A surface that mixes aromatic rings with charged side chains poses an awkward chemical problem: a binder has to cover the rings without depriving the nearby charges of water or a hydrogen-bonding partner. The target here, a bacterial cyclophilin-like domain-containing protein, presented such a surface across its strands and loops.

Target sequence: MNKQLVEIVVNNDINLTAQFEDNVTTKELISRMPFTIKMDNLYSREMCHRYGRGSLPIDNAKNRNYKVGDISYWPPMGSLVILYEQNGEVFEQQPIGHIDSDVSFFSKLGSVDVTFKLKN

The starting design was a helical minibinder of 63 residues: QSSRELVEEVERFLRAVDDPELTANLRRFLEDYEVANDEEREELIELMAEELRKVKAALRAAQ

Predicted starting complex, target first:
Amino acid sequence: MNKQLVEIVVNNDINLTAQFEDNVTTKELISRMPFTIKMDNLYSREMCHRYGRGSLPIDNAKNRNYKVGDISYWPPMGSLVILYEQNGEVFEQQPIGHIDSDVSFFSKLGSVDVTFKLKN
Amino acid sequence: QSSRELVEEVERFLRAVDDPELTANLRRFLEDYEVANDEEREELIELMAEELRKVKAALRAAQ
């Protein structure tokens, strides 16, 4: 199964590649690409953009662990998150994608612009 | 119940209940509340109140 590659450009500077899952949420996000959102560094754990509750469709959201590099959607606040640090937390996640490369640099950032675009 | 009283109740509840999966959303609402602006806090208060009721009901059913 081939996953859609997505280029993630952090602060117009750092380029990452993510593999996106294929679900109703990712279809909506892909249809919006290219897009730029502001992401805040929260909890020494995640970069977060809050779309607001009910802003994206979901079909597989449940309480899950995560791996460093995961991209997830937390439905209650409509939060798209990039998880760059493991703290053992379980929370409700609709799976979005994963970044295989090193994401530890996020820990040193504040609020940054992040662009998502298709990579072919 | 005032917003302050609810937040304090949620904080006490989370200290007393050690069930990470059951309390997952409640914990994240509280984290978000700490950094939220006034408008976001109004929404979070409603979400916390609703979630607290759900979690308490689930705990009672398990006892």
């Amino acid at each position: 199964m081939n996953k859609q590659l997505v280029e993630i450009v952090v602060n117009n500077d750092i380029n990452l590649t993510a593999q996106f899952e294929d679900n109703v949420t990712t279809k909506e996000l892909i249809s919006r690409m290219p897009f730029t959102i502001k992401m805040d560094n929260l909890y020494s754990r995640e970069m977060c953009h809050r779309y607001g509750r009910g802003s994206l469709p979901i079909d597989n959201a449940k309480n899950r662990n995560y791996k460093v590099g995961d991209i997830s959607y937390w439905p209650p606040m409509g939060s798209l998150v990039i998880l760059y640090e493991q703290n053992g937390e379980v929370f409700e996640q609709q799976p979005i994608g994963h970044i295989d490369s090193d994401v530890s640099f996020f820990s040193k950032l504040g609020s940054v612009d992040v662009t998502f675009k298709l990579k072919n | 119940q005032s917003s302050r009283e609810l937040v304090e109740e949620v904080e006490r509840f989370l200290r007393a209940v050690d069930d990470p999966e059951l309390t997952a959303n409640l914990r994240r609402f509280l984290e978000d509340y700490e950094v939220a602006n006034d408008e976001e806090r109004e929404e979070l208060i409603e979400l916390m109140a609703e979630e607290l009721r759900k979690v308490k009901a689930a705990l009672r059913a398990a006892q």

Every structure and effect on binding described here came from a structure prediction model, and is at best a reasonable guess rather than a measurement. Each mutant was made from, and compared with, the best design so far, called the template.

The first mutation was N25Q, and predicted engagement of the target persisted about unchanged. Asn25, on the binder's second helix, had donated or accepted hydrogen bonds with the target's Trp74 and Glu92. Glutamine carries the same amide one carbon farther out, but the mutant could not be placed reliably, so the fate of those bonds was unclear. Asn25 stayed.

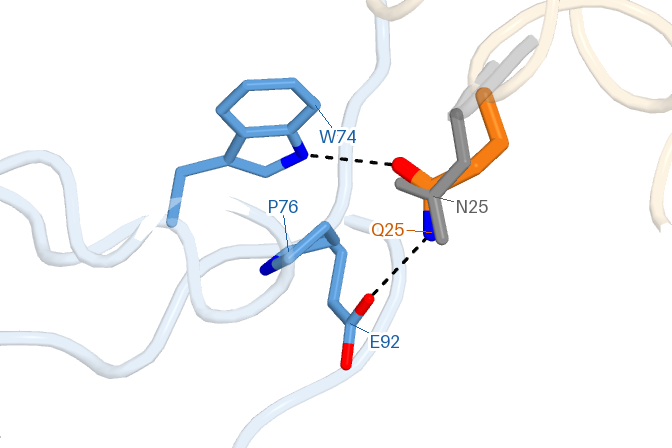
N25Q is shown with the old side chain in gray, the new one in orange, and target Trp74, Pro76 and Glu92 in blue. The close-ups each come from a single predicted structure, whose polar contacts are dashed; some don't hold up in repeat predictions, and the text doesn't count them.

The E31M mutant was predicted to bind about as tightly as the template. Glu31, also on the second helix, had rested against the target's Tyr43 and paired with its Arg45, while lying close to its like-charged Glu89. Methionine retained only the Tyr43 contact. Giving up an attraction and a repulsion together may have evened out, and the template was unchanged.

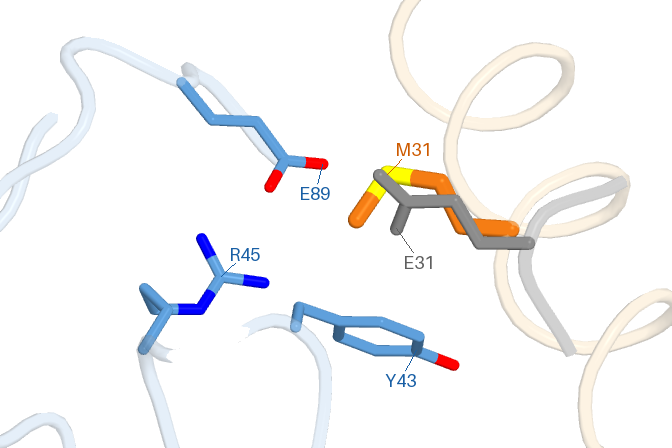
E31M is shown with target Tyr43, Arg45 and Glu89.

E31L was expected to leave the binder about as able to bind as before. Leucine likewise lay against the target's Tyr43 with neither charge interaction. Elsewhere, binder Asp32 gained contact with target Trp74 and binder Glu40 with target Met77, while binder Arg28 left target Phe91. The exchange brought no apparent net benefit and was not adopted.

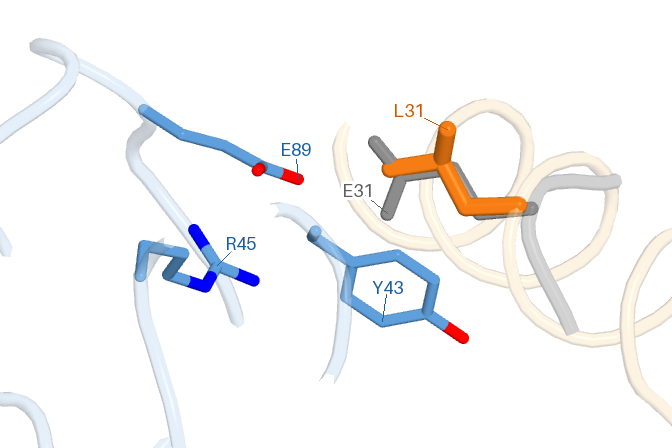
E31L is shown with target Tyr43, Arg45 and Glu89.

With D32P, modelled engagement of the target waned. Asp32 on the second helix had hydrogen-bonded to the target's Tyr43, partly through backbone atoms, and formed a salt bridge with its Arg50. Proline lacks both the carboxylate and the backbone NH, and tends to distort a helix. Any of these could have mattered, but no trustworthy arrangement emerged to distinguish them. Asp32 was retained.

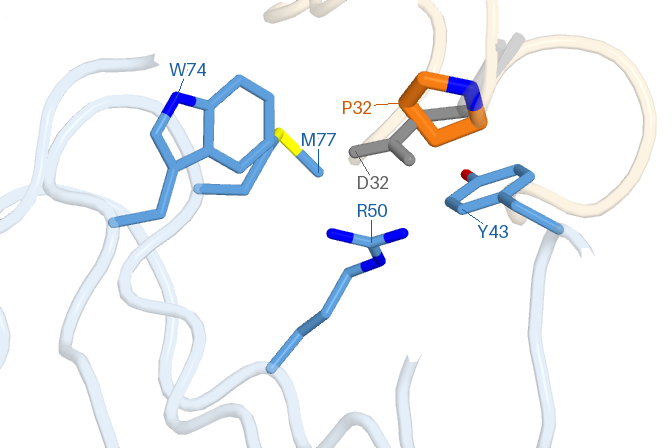
D32P is shown with target Tyr43, Arg50, Trp74 and Met77.

The F29M mutant was predicted to bind far more tightly than the template. Phenylalanine and methionine at this second-helix position touched the same target residues, Trp74 and Pro76, so the contacts alone did not explain the gain. A slender, flexible thioether may have fitted against those two rings better than a rigid phenyl group. This mutant became the template.

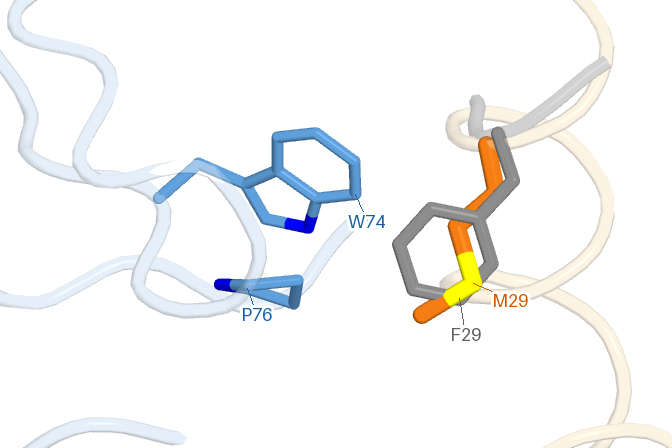
F29M is shown with target Trp74 and Pro76.

N25D was expected to leave the binder less able to bind. Aspartate preserved the hydrogen bond to the target's Trp74 but lost the one to its Glu92, which it still touched. Replacing the amide NH2 with a charged oxygen probably turned a favorable pairing into a repulsion between two acids. The mutation was dropped.

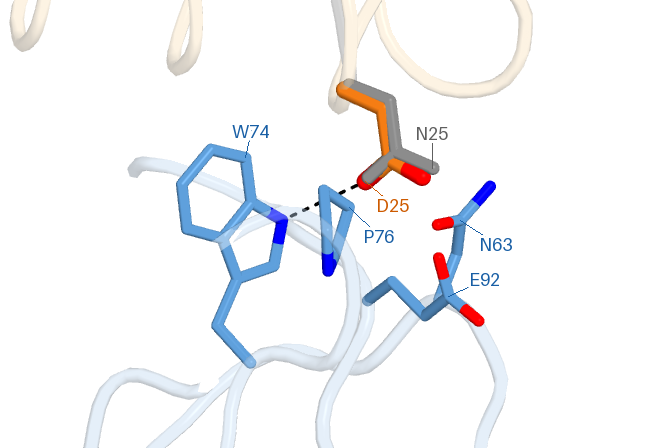
N25D is shown with target Asn63, Trp74, Pro76 and Glu92.

With R28Y, predicted engagement intensified. Arg28 on the second helix had lain against the target's Trp74 and Phe91 and paired with its Glu46, but had also brought a positive charge near its Arg45. Tyrosine kept both aromatic contacts and hydrogen-bonded to Arg45 and Glu46 alike. A neutral hydroxyl can both donate and accept, which plausibly suited these opposite charges. Although binder Glu31 lost its salt bridge to target Arg45, R28Y joined F29M in the template.

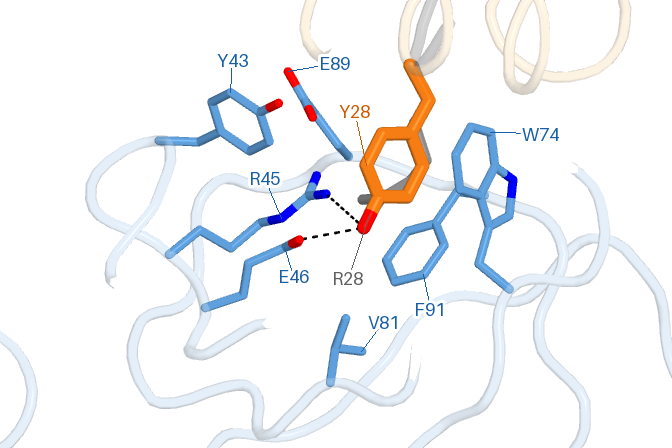
R28Y is shown with target residues including Arg45, Glu46, Trp74 and Phe91.

The V35I mutant was computed to bind less tightly than the template. Val35 on the second helix had touched the target's Tyr43, and the larger isoleucine reached its Leu42 as well. Binder Ala24 also gained contact with target Val90, and binder Asn25 a hydrogen bond to the backbone of target Glu92. These additions did not explain the decline, a reminder that more contact need not mean a better fit. Val35 stayed.

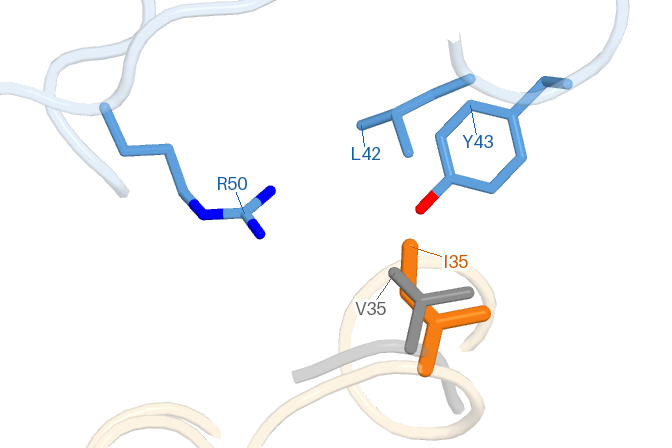
V35I is shown with target Leu42, Tyr43 and Arg50.

L44E was expected to leave the binder much less able to bind. Leu44, on the third helix, had made a hydrophobic contact with Met77 in a target loop. With glutamate there, the model found no dependable placement. A charged group beside methionine would probably shed water without gaining a partner, and the template kept its leucine.

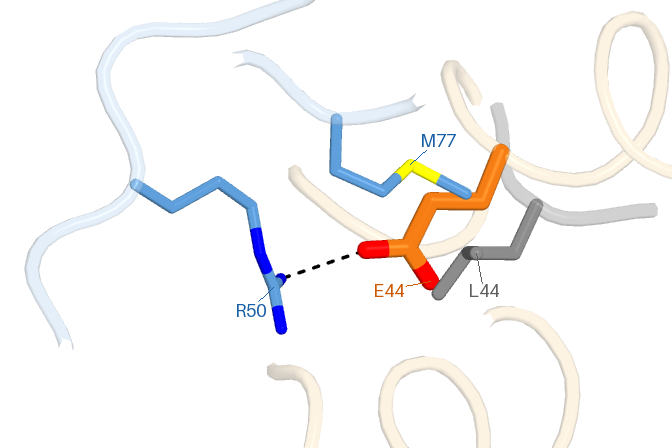
L44E is shown with target Arg50 and Met77.

With E50S, computed engagement waned sharply. Glu50 on the third helix had formed a salt bridge with the target's Arg53, whereas serine made no lasting contact. Binder Tyr28 also lost its hydrogen bond to target Arg45. Removing a negative charge near Arg53 may have contributed, as may that more distant change. The mutation was discarded.

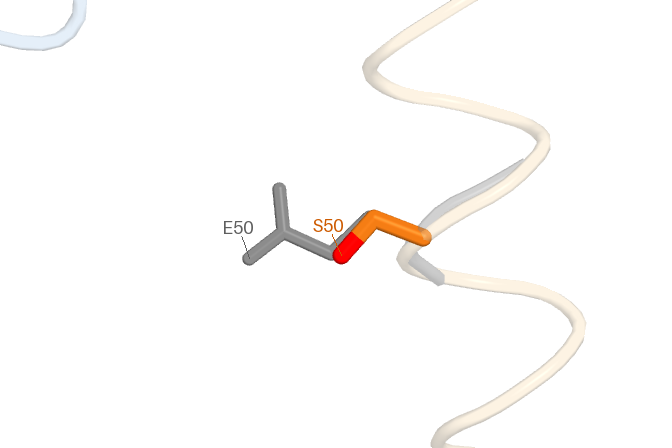
E50S is shown with the old binder laid onto the new pose and no target residue near enough to draw.

The N25S mutant was predicted to bind far less tightly than the template. Serine is polar, but its short side chain probably could not span the target's Trp74 and Glu92 as the asparagine amide had. The modelled complex was too uncertain to confirm this, and Asn25 remained.

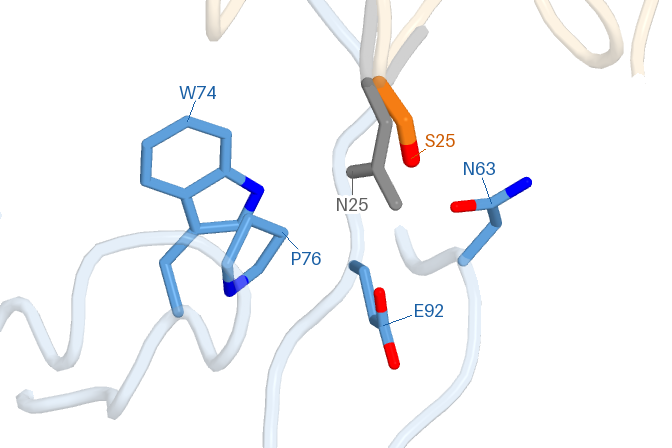
N25S is shown laid onto the template's pose, with target Asn63, Trp74, Pro76 and Glu92.

E21Y was expected to leave binding much as it was. Glu21 on the second helix had made a backbone hydrogen bond with the target's Asn63. Tyrosine preserved it, leaned on target Asn63 and Val90, and hydrogen-bonded to target Asn65. The binder's Ala24, Asn25 and Glu31 gained contacts with the target's Val90, Glu92 backbone and Arg45, respectively, but binder Tyr28 lost its bond to Arg45. Gains and loss may have offset each other, and the template stood.

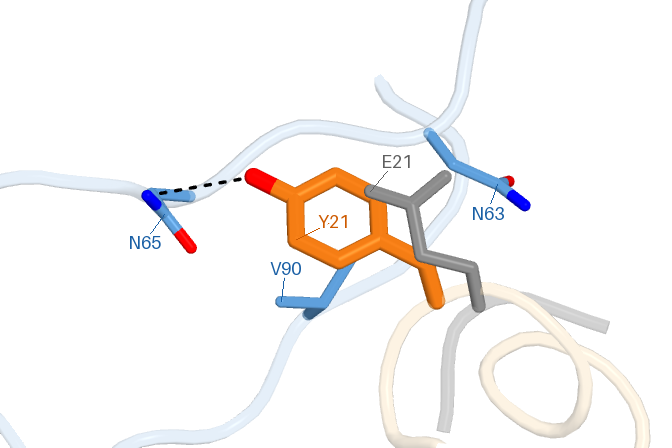
E21Y is shown with target Asn63, Asn65 and Val90.

With A24E, predicted engagement fell steeply. Ala24 on the second helix had only grazed the target's Asn63, Val90 and Phe91. The mutant sat differently on the target, with its new glutamate near the like-charged target Asp40. The original arrangement perhaps could not accommodate a long, charged side chain there, so a light contact was no guarantee of free space. Alanine was kept.

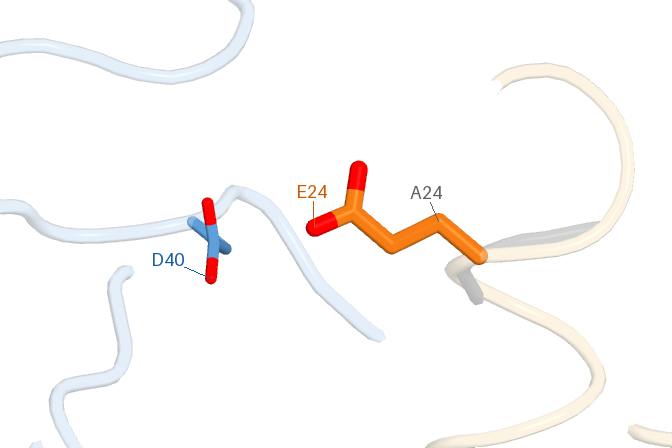
A24E is shown with target Asp40 and the old binder laid onto the new pose.

The E50D mutant was modelled as binding about as tightly as the template. The shorter aspartate lost the salt bridge to the target's Arg53 and, like serine, found no stable partner. Loss of that bridge alone was therefore unlikely to explain the serine result. Negative charge in this region, even without direct pairing, may have been what counted. Glu50 stayed.

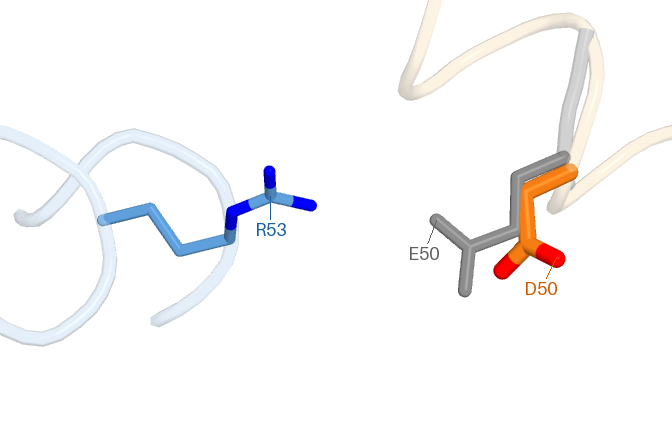
E50D is shown with target Arg53.

N25L was expected to leave the binder far less able to bind. Leucine resembles asparagine in shape, but its side chain cannot hydrogen-bond to the target's Trp74 or Glu92. No reliable structure was obtained, although the result suggested that filling this space was not enough without polar groups. The mutation was not carried forward.

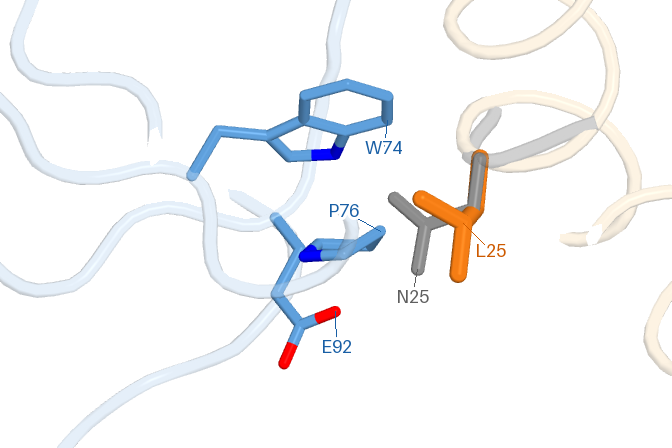
N25L is shown laid onto the template's pose, with target Trp74, Pro76 and Glu92.

With D32I, modelled engagement waned greatly. Asp32 had hydrogen-bonded to the target's Tyr43 and lain against its Arg50 in a salt bridge, whereas the mutant's position could not be settled. Since isoleucine retains a backbone NH, the missing carboxylate was the simplest explanation shared with the proline mutant. Asp32 again stayed.

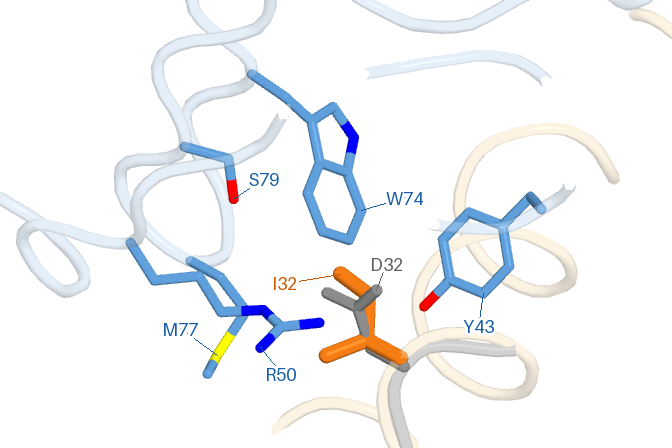
D32I is shown laid onto the template's pose, with target Tyr43, Arg50, Trp74, Met77 and Ser79.

The E31Q mutant was predicted to bind more tightly than the template. Glutamine preserved the packing and backbone hydrogen bond with the target's Tyr43 while removing the negative charge near its Glu89. Methionine and leucine had removed that charge without benefit, but in a template where Glu31 still paired with target Arg45. With that bridge gone since R28Y, neutralizing the position may have cost less, and glutamine's polarity may also have helped. E31Q entered the template.

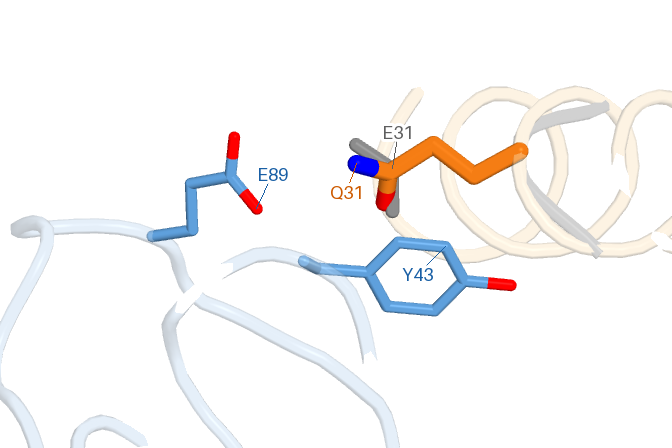
E31Q is shown with target Tyr43 and Glu89.

Y28F was expected to leave the binder much less able to bind. Phenylalanine still lay against the target's Tyr43, Trp74 and Phe91 and touched its Arg45, but lost the hydrogen bonds to Arg45 and Glu46, along with the packing against Glu46. Because only a hydroxyl had been removed, that group appeared essential to seating a ring beside these charges. Tyr28 was retained.

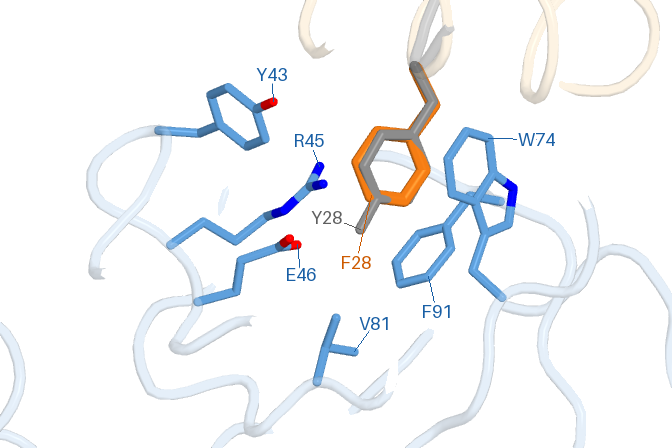
Y28F is shown with target Tyr43, Arg45, Glu46, Trp74, Val81 and Phe91.

The best design overall was R28Y/F29M/E31Q, which had a confidently modelled interface and was predicted to bind far better than the starting design.

Final sequence: QSSRELVEEVERFLRAVDDPELTANLRYMLQDYEVANDEEREELIELMAEELRKVKAALRAAQ

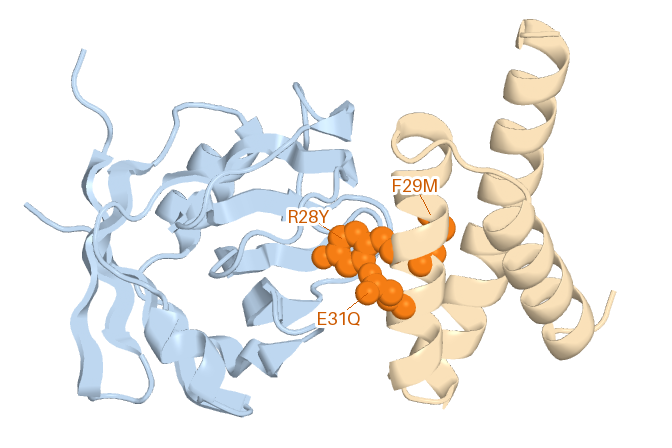
The whole final complex is shown with the target in pale blue, the binder in pale orange and the R28Y/F29M/E31Q side chains as orange spheres.

The predictions favored a binder whose second helix covered the target's aromatic residues while satisfying the polar groups among them. Binder position 28 did best with tyrosine, its ring against target Trp74 and Phe91 and its hydroxyl bonded to target Arg45 and Glu46. Position 29 preferred methionine to phenylalanine against target Trp74 and Pro76. Position 25 called for an amide, with asparagine linking target Trp74 and Glu92, and position 32 for aspartate facing target Tyr43 and Arg50. With Tyr28 and Met29 in place, neutral glutamine was favored at 31, near target Glu89. On the third helix, the preferences were hydrophobic leucine at 44 against target Met77 and an acid of either length at 50.

The predictions argued against losing the hydroxyl at binder position 28, the amide at 25 or the acids at 32 and 50, and against introducing acids at 24, 25 or 44. Larger side chains at 21 and 35 added contacts without improving predicted binding, which suggested that this surface rewarded matched chemistry more than extra coverage.